The target, a GapR-like DNA-binding domain-containing protein from Zymomonas mobilis: MTMINYSEISETVQNCVSRLVALENEKARTDEEISALYRELKHQKFDTKRIRQAVSLHRKGHADREIGALLDTVITDHIRR

The starting design, a 77-residue minibinder: DEDEDEDEEDEFERYLRRLMRMIRMARNDVRLLEALLRIARAAGDDEFIRRVRRFLRQYREILEQLEELLEEMEAEE

Folding the sequences together gives this model.
């Protein structure tokens, strides 16, 4: 009836879980700030739908030329009128 | 007594899958911030650029730590 090995195994798993939870909390807080950033972009009348479209293309690995053209349209529309 | 070992293995596998989902999400968020940085630079708004670069650094650090944690958990097999 030896208790030594259970403590060491459980401590390793507990450490991994604690690190994962801390990282999840940090990411969740930053996600809320990014949501606020999108609201600011919409308030400044950026075309946030096209921004989301560009992000989706980027995530799927599309060519930078396609993504750049879409973002250039967003920026041009915002700056010029 | 043997049931306790099986419960710990099931819990370990659940955390491993949870970690893999987090890594996938963090990679997608890094790509989001890279696109937003292109917009911020084109707009010439220094405050916007600083905010996006800070978020991008934070997410890259989170991703690196998640990937390091994955290696540690895989070594426990």
């Amino acid at each position: 009836m030896t208790m030594i090995n259970y403590s060491e195994i459980s401590e390793t798993v507990q450490n991994c879980v604690s690190r994962l939870v801390a990282l999840e909390n940090e990411k969740a807080r930053t996600d809320e700030e990014i949501s606020a950033l999108y609201r600011e972009l919409k308030h400044q009348k950026f075309d946030t739908k096209r921004i989301r479209q560009a992000v989706s293309l980027h995530r799927k690995g599309h060519a930078d030329r396609e993504i750049g053209a879409l973002l250039d349209t967003v920026i041009t529309d915002h700056i010029r009128r | 007594d043997e049931d306790e070992d099986e419960d710990e293995e099931d819990e370990f596998e659940r955390y491993l899958r949870r970690l893999m989902r987090m890594i996938r999400m963090a990679r997608n968020d890094v790509r989001l911030l890279e696109a937003l940085l292109r917009i911020a630079r084109a707009a010439g708004d220094d405050e916007f650029i600083r905010r996006v670069r800070r978020f991008l650094r934070q997410y890259r650090e989170i991703l690196e730590q998640l990937e390091e944690l994955l290696e540690e958990m895989e070594a426990e097999e």

The binder's two helices lie against a largely helical site. There the target mixes nonpolar residues, such as Leu20, Leu23, Ile34 and Val55, with charged ones, such as Arg19, Lys27 and Asp31. All structures and binding effects here are inferred by computation, not observed in experiments.

## Design 1

Problem: Do arginine 51 to lysine and leucine 69 to tyrosine reduce the binder's hold on the target?

Solution: Yes, the predicted hold is far weaker. In the starting design, binder Arg51 forms a salt bridge with target Glu40, and binder Leu69 rests against target Cys16, Arg19 and Leu20. The variant has no reliable modelled placement, so neither edit can be singled out. Both are dropped.

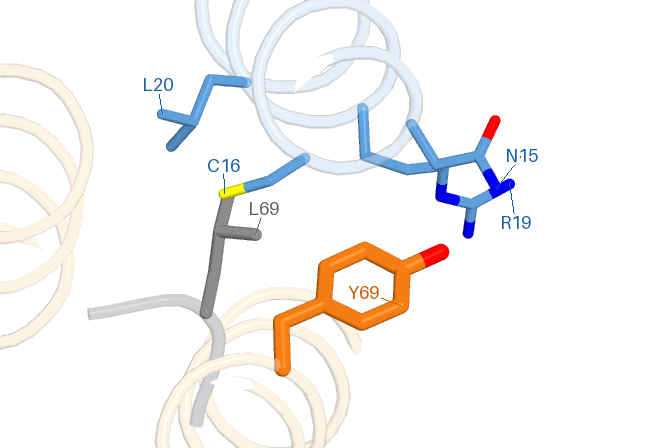
Leucine 69 to tyrosine near target Cys16, Arg19 and Leu20, with the old side chain gray, the new one orange and target residues blue. In every panel, a dashed line is a polar contact in that particular model; some don't hold up in repeat predictions, and the text doesn't count them.

## Design 2

Problem: What consequence does methionine 25 to phenylalanine have for binding?

Solution: Little; predicted binding is about unchanged. Either side chain, on the binder's first helix, only grazes target Lys27, so the ring finds nothing new to cover. Methionine stays.

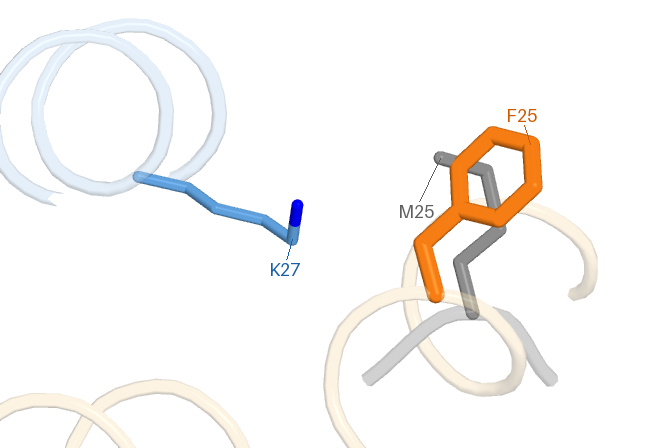
Methionine 25 to phenylalanine beside target Lys27.

## Design 3

Problem: Is the variant with phenylalanine 48 to aspartate and leucine 66 to tyrosine better, worse or the same?

Solution: Worse, by prediction, and it is discarded. On the binder's second helix, Phe48 normally covers target Leu37 and Leu41, while Leu66 meets target Leu23. A charge beside leucines or an oversized ring could be responsible, but the variant's placement is too uncertain to tell.

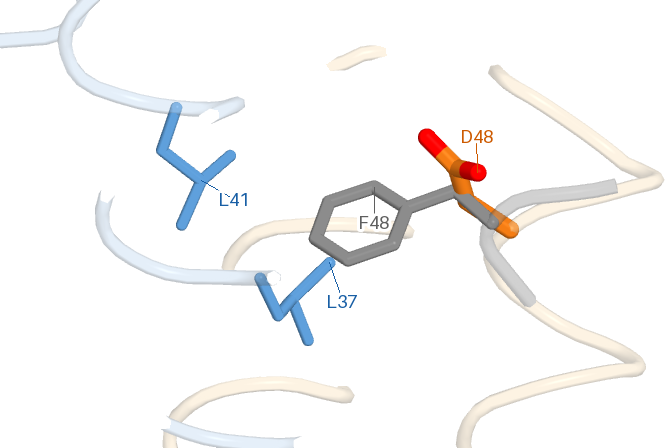
Phenylalanine 48 to aspartate near target Leu37 and Leu41, with the variant laid onto the earlier pose.

## Design 4

Problem: Do aspartate 3 to asparagine and glutamate 8 to glutamine cost us any binding?

Solution: No, predicted binding gains, making this the best design so far. Binder position 3 has no lasting target contact either way, and position 8 loses its faint touch on target Ile9 and Ser10. The edits remove two negative charges from the binder's acidic start, but the contacts do not explain the gain.

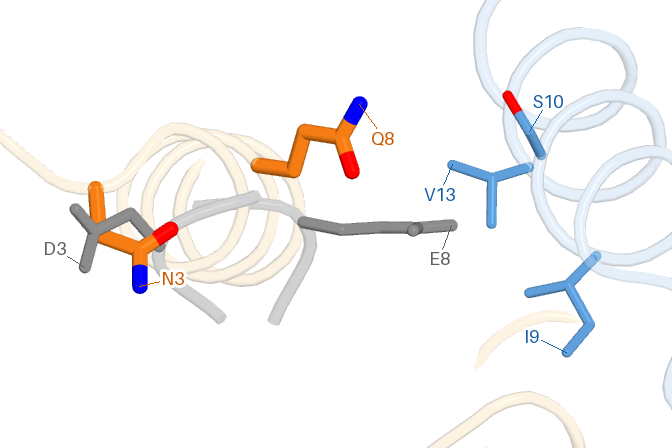
Glutamate 8 to glutamine and aspartate 3 to asparagine, with target Ile9, Ser10 and Val13.

## Design 5

Problem: Suppose alanine 35 to glutamate is introduced. What happens to binding?

Solution: It is predicted to weaken, so alanine stays. Binder Ala35, on the first helix, scarcely reaches target Leu71. Glutamate does press against it, and binder Ala43 gains contact with target Phe46, but a carboxylate probably pays too much for shedding water beside a leucine.

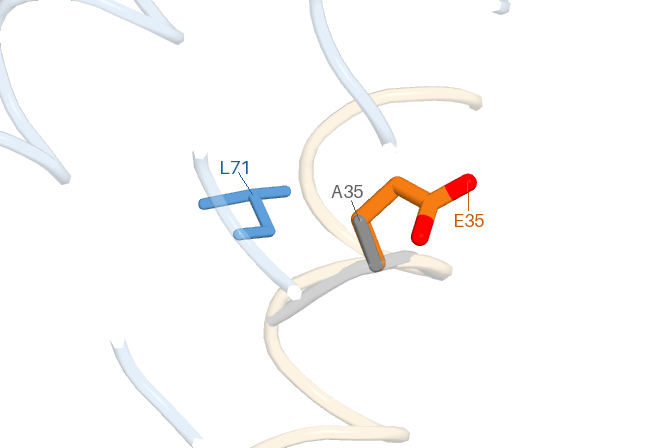
Alanine 35 to glutamate beside target Leu71, with the old binder laid onto the new pose.

## Design 6

Problem: What's the verdict on arginine 38 to lysine?

Solution: Neutral, with predicted binding about the same. Binder Arg38 leans on target Leu71, whereas lysine keeps the charge but makes no steady contact. That packing seems to matter little. Arginine stays.

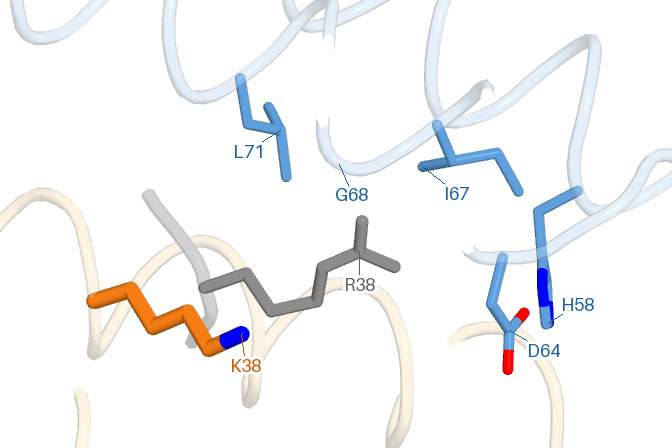
Arginine 38 to lysine near target His58, Asp64 and Leu71.

## Design 7

Problem: Does glutamate 72 to serine reduce the binder's hold?

Solution: Yes, the predicted hold is reduced. Binder Glu72, late in the second helix, forms a salt bridge with target Arg19. Short, uncharged serine loses it and makes no lasting contact instead, which likely explains the drop. Glutamate stays.

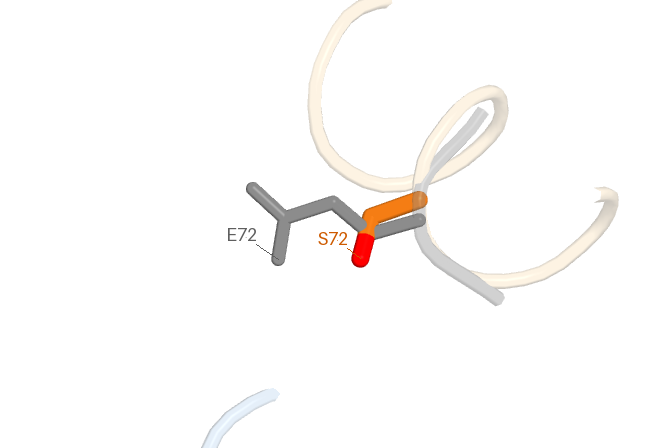
Glutamate 72 to serine, with the old binder laid onto the new pose and no target residue close enough to draw.

## Design 8

Problem: What consequence does alanine 35 to isoleucine have?

Solution: Predicted binding becomes stronger, and the edit is kept. Where alanine only brushes target Leu71, isoleucine nestles against target Ala54, Val55, His58 and Leu71. Binder Tyr59 also gains a hydrogen bond to the backbone of target Thr30. Given glutamate's result here, this pocket seems to favor bulk that is nonpolar.

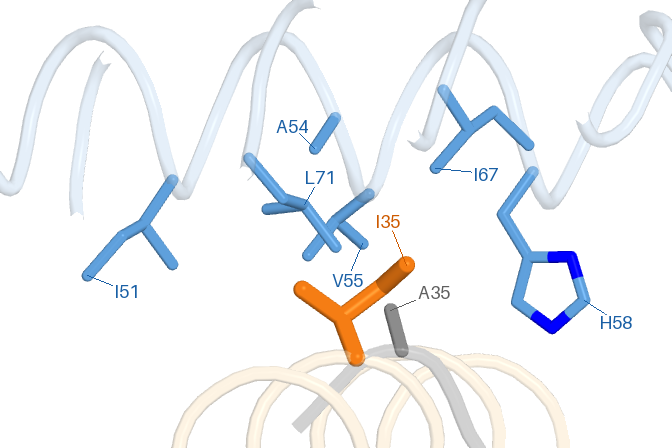
Alanine 35 to isoleucine among target Ala54, Val55, His58 and Leu71.

## Design 9

Problem: How does the variant with arginine 31 to glutamine and leucine 69 to tyrosine compare with the best design so far?

Solution: It is predicted to be far worse, and is dropped. Binder Gln31 preserves arginine's packing on target His58 and Arg59. Binder Tyr69, however, keeps only target Arg19, losing Cys16 and Leu20, and the hydrogen bond to target Thr30's backbone disappears. Both variants carrying Tyr69 fare very poorly, suggesting that the ring fits badly, though it is never tried alone.

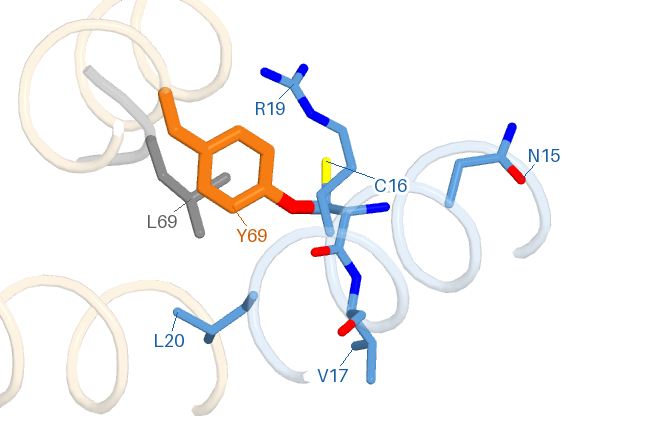
Leucine 69 to tyrosine near target Cys16, Arg19 and Leu20.

## Design 10

Problem: Does aspartate 1 to asparagine cost us anything?

Solution: No real cost; predicted binding holds. Neither residue at the binder's tip touches the target steadily, and binder Tyr59's hydrogen bond to target Thr30's backbone lapses without clear effect. Removing a negative charge is apparently no automatic gain. Aspartate stays.

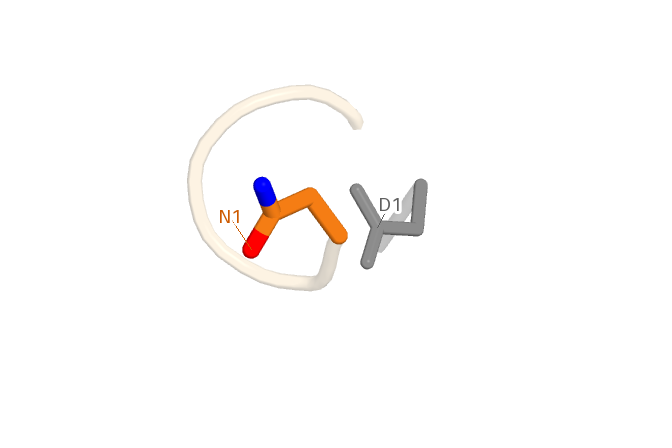
Aspartate 1 to asparagine, with no target residue close enough to draw.

## Design 11

Problem: Suppose leucine 32 to threonine is introduced. What happens to binding?

Solution: It is predicted to improve, giving the best design so far. On the binder's first helix, threonine retains leucine's packing on target Tyr38 and Val55 and adds a hydrogen bond to target Arg59. The backbone of binder Asn28 also bonds to that arginine, while binder Asp29 and Leu36 gain contact with target Ile34 and Leu37, respectively. A small side chain with both methyl and hydroxyl seems to suit this mixed surface.

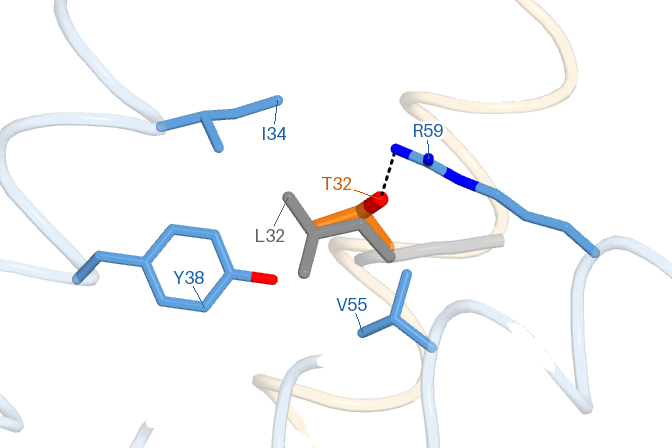
Leucine 32 to threonine among target Ile34, Tyr38, Val55 and Arg59.

## Design 12

Problem: What's the verdict on aspartate 29 to glutamate?

Solution: Unfavorable, with weaker predicted binding. The longer binder side chain trades a salt bridge with target Lys27 for one with target Arg59, while still touching target Ile34 and sitting near the like charge of target Asp31. The Lys27 pairing may be the more valuable. Aspartate stays.

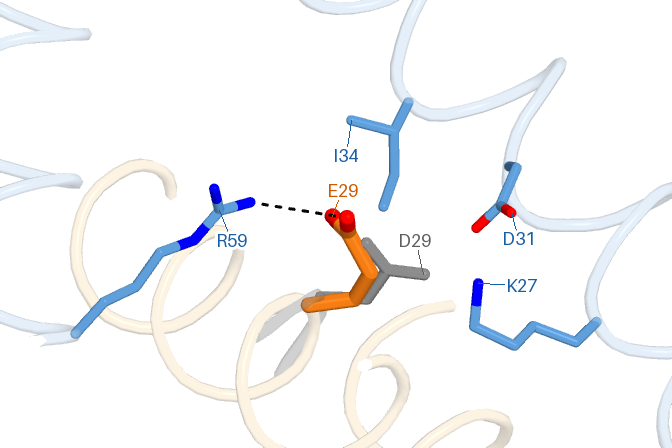
Aspartate 29 to glutamate among target Lys27, Asp31, Ile34 and Arg59.

## Design 13

Problem: Do leucine 33 to proline and phenylalanine 55 to tyrosine reduce the binder's hold?

Solution: No, the predicted hold becomes firmer, and both edits are kept. Binder Pro33 largely gives up leucine's contact with target Ile34, while binder Tyr55 picks it up and keeps target Glu33 and Leu37. Binder Asp29 gains a salt bridge with target Arg59, and binder Gln58 a hydrogen bond to target Thr30, although binder Asp29 and Leu36 lose some packing. Proline often bends a helix and may reseat this one, but neither edit can claim the gain alone.

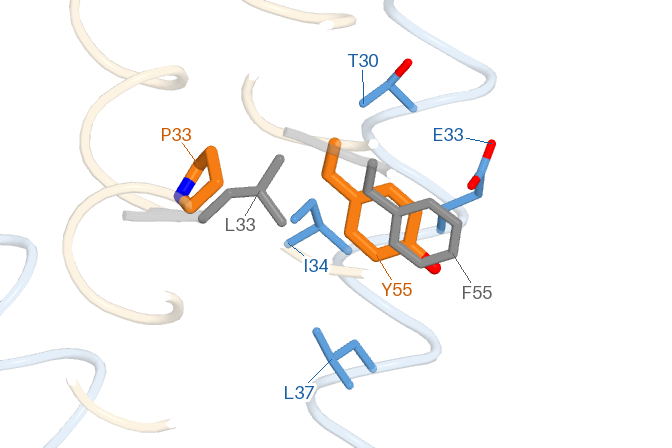
Phenylalanine 55 to tyrosine and leucine 33 to proline, with target Thr30, Glu33, Ile34 and Leu37.

## Design 14

Problem: What consequence do isoleucine 62 to tyrosine and leucine 66 to methionine have?

Solution: Predicted binding becomes weaker, and both are dropped. Binder Tyr62 keeps isoleucine's contacts with target Glu26 and Lys27, and adds packing and a backbone hydrogen bond at target Leu23, which binder Met66 still touches. Yet binder Met22 and Asp29 stop packing against target Lys27, and the salt bridge to target Glu40 breaks. The new side chains may push their neighbors out of place.

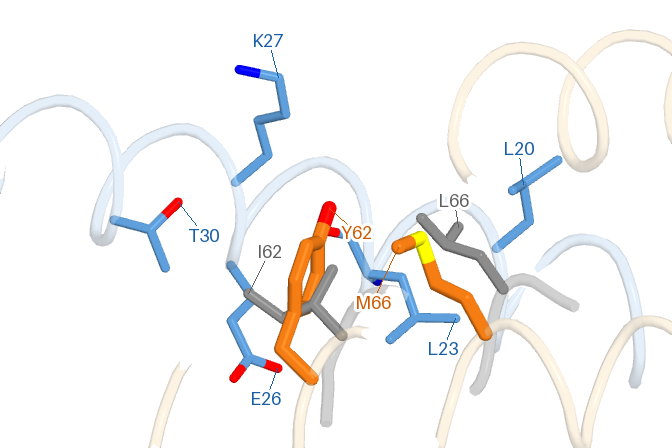
Isoleucine 62 to tyrosine and leucine 66 to methionine, with target Leu23, Glu26 and Lys27.

## Design 15

Problem: Is the variant with valine 52 to alanine and arginine 54 to tyrosine better, worse or the same?

Solution: About the same, by prediction, so neither edit is kept. Binder position 52 loses a marginal contact with target Leu37. Binder Tyr54 skims target Glu33, as arginine does, plus target Arg29. Both positions look peripheral, and contacts gained and lost elsewhere seem to balance.

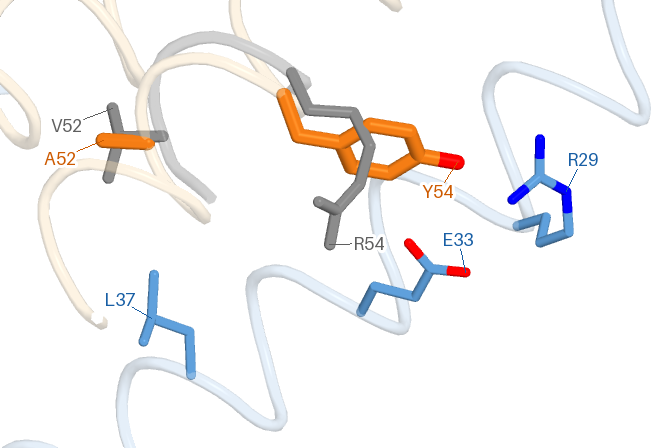
Arginine 54 to tyrosine and valine 52 to alanine, with target Arg29, Glu33 and Leu37.

## Design 16

Problem: Do arginine 51 to leucine and leucine 66 to alanine cost us anything?

Solution: No clear cost; predicted binding holds, but the edits are not adopted. Binder Leu51 loses the salt bridge with target Glu40 and only grazes target Leu37, while binder Ala66 hardly reaches target Leu23. Binder Met22 shifts from target Lys27 to Leu23, and binder Gln58 gains a hydrogen bond to target Glu33, perhaps compensating. Neither original contact appears essential.

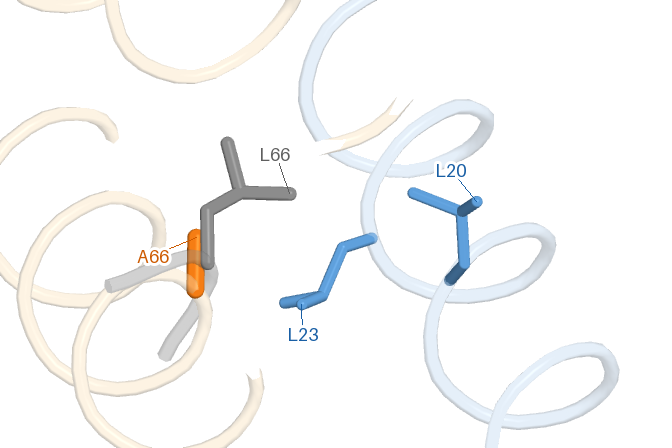
Leucine 66 to alanine near target Leu20 and Leu23.

## Design 17

Problem: Suppose isoleucine 39 to phenylalanine and glutamate 72 to aspartate are introduced. What happens to binding?

Solution: It is predicted to weaken, so both are dropped. Binder Phe39 keeps isoleucine's contacts with target Phe46, Ile51, Leu71, Val74 and Ile75 and adds Leu41. Binder Asp72 still pairs with target Arg19. However, binder Thr32 loses target Ile34 and Tyr38, and binder Arg38 loses target Leu71. The ring may overfill its pocket, or the shorter acid may strain to reach its partner.

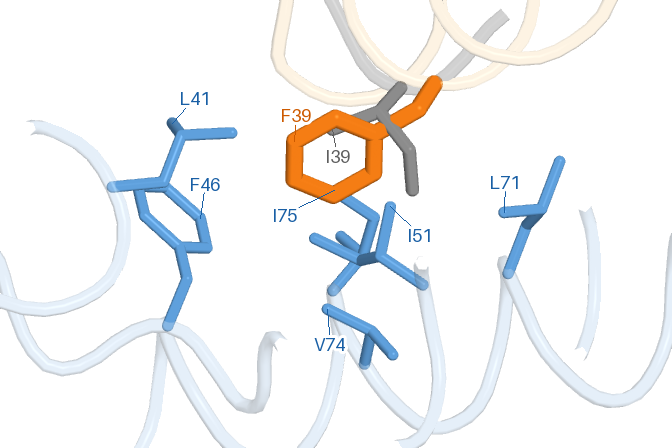
Isoleucine 39 to phenylalanine among target Leu41, Phe46, Ile51, Leu71, Val74 and Ile75.

## Design 18

Problem: What's the verdict on leucine 19 to valine with tyrosine 59 to tryptophan?

Solution: Unfavorable, with weaker predicted binding; neither is kept. Binder Val19 maintains contact with target Leu20. Binder Trp59 still lies against target Lys27 and Thr30, but loses Ile34 and merely packs on Asp31, where tyrosine forms a hydrogen bond. The salt bridge to target Glu40 also goes. The missing hydroxyl is a plausible cause, though the edits are not tested separately.

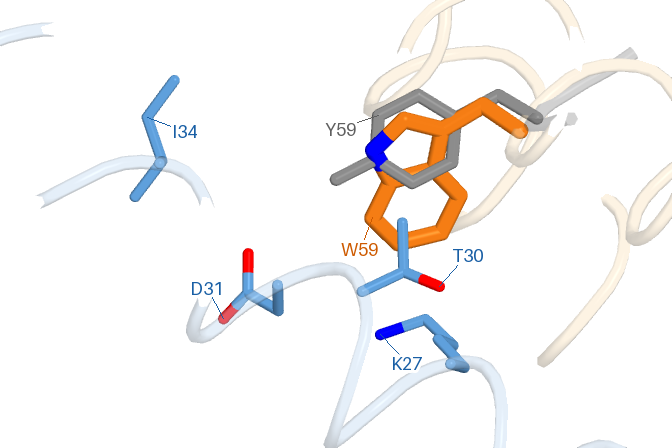
Tyrosine 59 to tryptophan among target Lys27, Thr30, Asp31 and Ile34.

## Design 19

Problem: Do alanine 26 to valine and phenylalanine 48 to asparagine reduce the binder's hold?

Solution: No, the predicted hold is about the same, and neither edit is kept. Binder Val26 sits more closely against target Lys27 than alanine does, while binder Asn48 retains only a trace of the ring's contact with target Leu37 and Leu41. Gain and loss may cancel, or the ring may matter little.

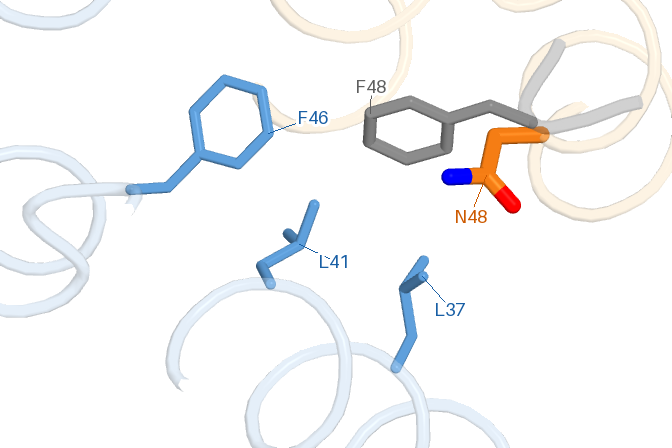
Phenylalanine 48 to asparagine near target Leu37, Leu41 and Phe46.

## The final design

Design 13 is the overall best: DENEDEDQEDEFERYLRRLMRMIRMARNDVRTPEILLRIARAAGDDEFIRRVRRYLRQYREILEQLEELLEEMEAEE

It carries aspartate 3 to asparagine, glutamate 8 to glutamine, leucine 32 to threonine, leucine 33 to proline, alanine 35 to isoleucine and phenylalanine 55 to tyrosine. It is predicted to bind far better than the starting design, with a confidently modelled interface.

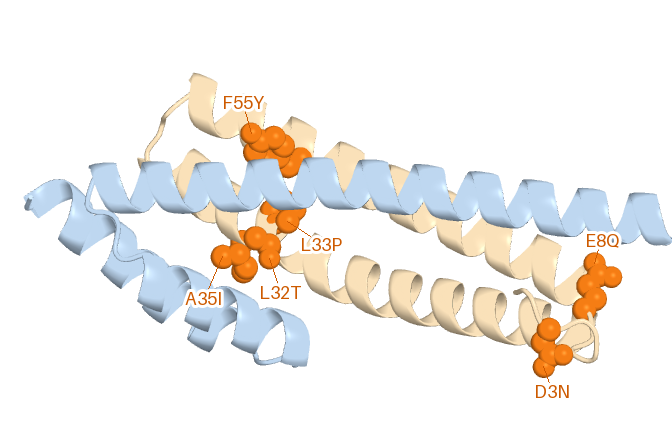
The final complex, with the target pale blue, the binder pale orange and side chains that differ from the start as orange spheres.

## What this target wants

On the binder's first helix, the predictions favor branched nonpolar side chains at 35 and 39, filling the target surface around Val55, Leu71 and Ile75. They favor threonine at binder position 32, bonded to target Arg59, and aspartate at 29, pairing with target Lys27 and Arg59. Binder Pro33 and Tyr55 are supported only as a pair.

On the second helix, the predictions favor keeping binder Tyr59 bonded to target Asp31, binder Leu69 against target Cys16 and Leu20, and binder Glu72 paired with target Arg19. Binder positions 25, 38, 52 and 54 look tolerant of the edits tried.

The predictions argue against glutamate at binder position 29 or 35 and serine at 72. Larger rings at 39, 59, 62, 66 and especially 69 also look risky, though each comes with a second edit. Additional contacts seem most useful when their chemistry matches the target and they leave neighboring interactions intact.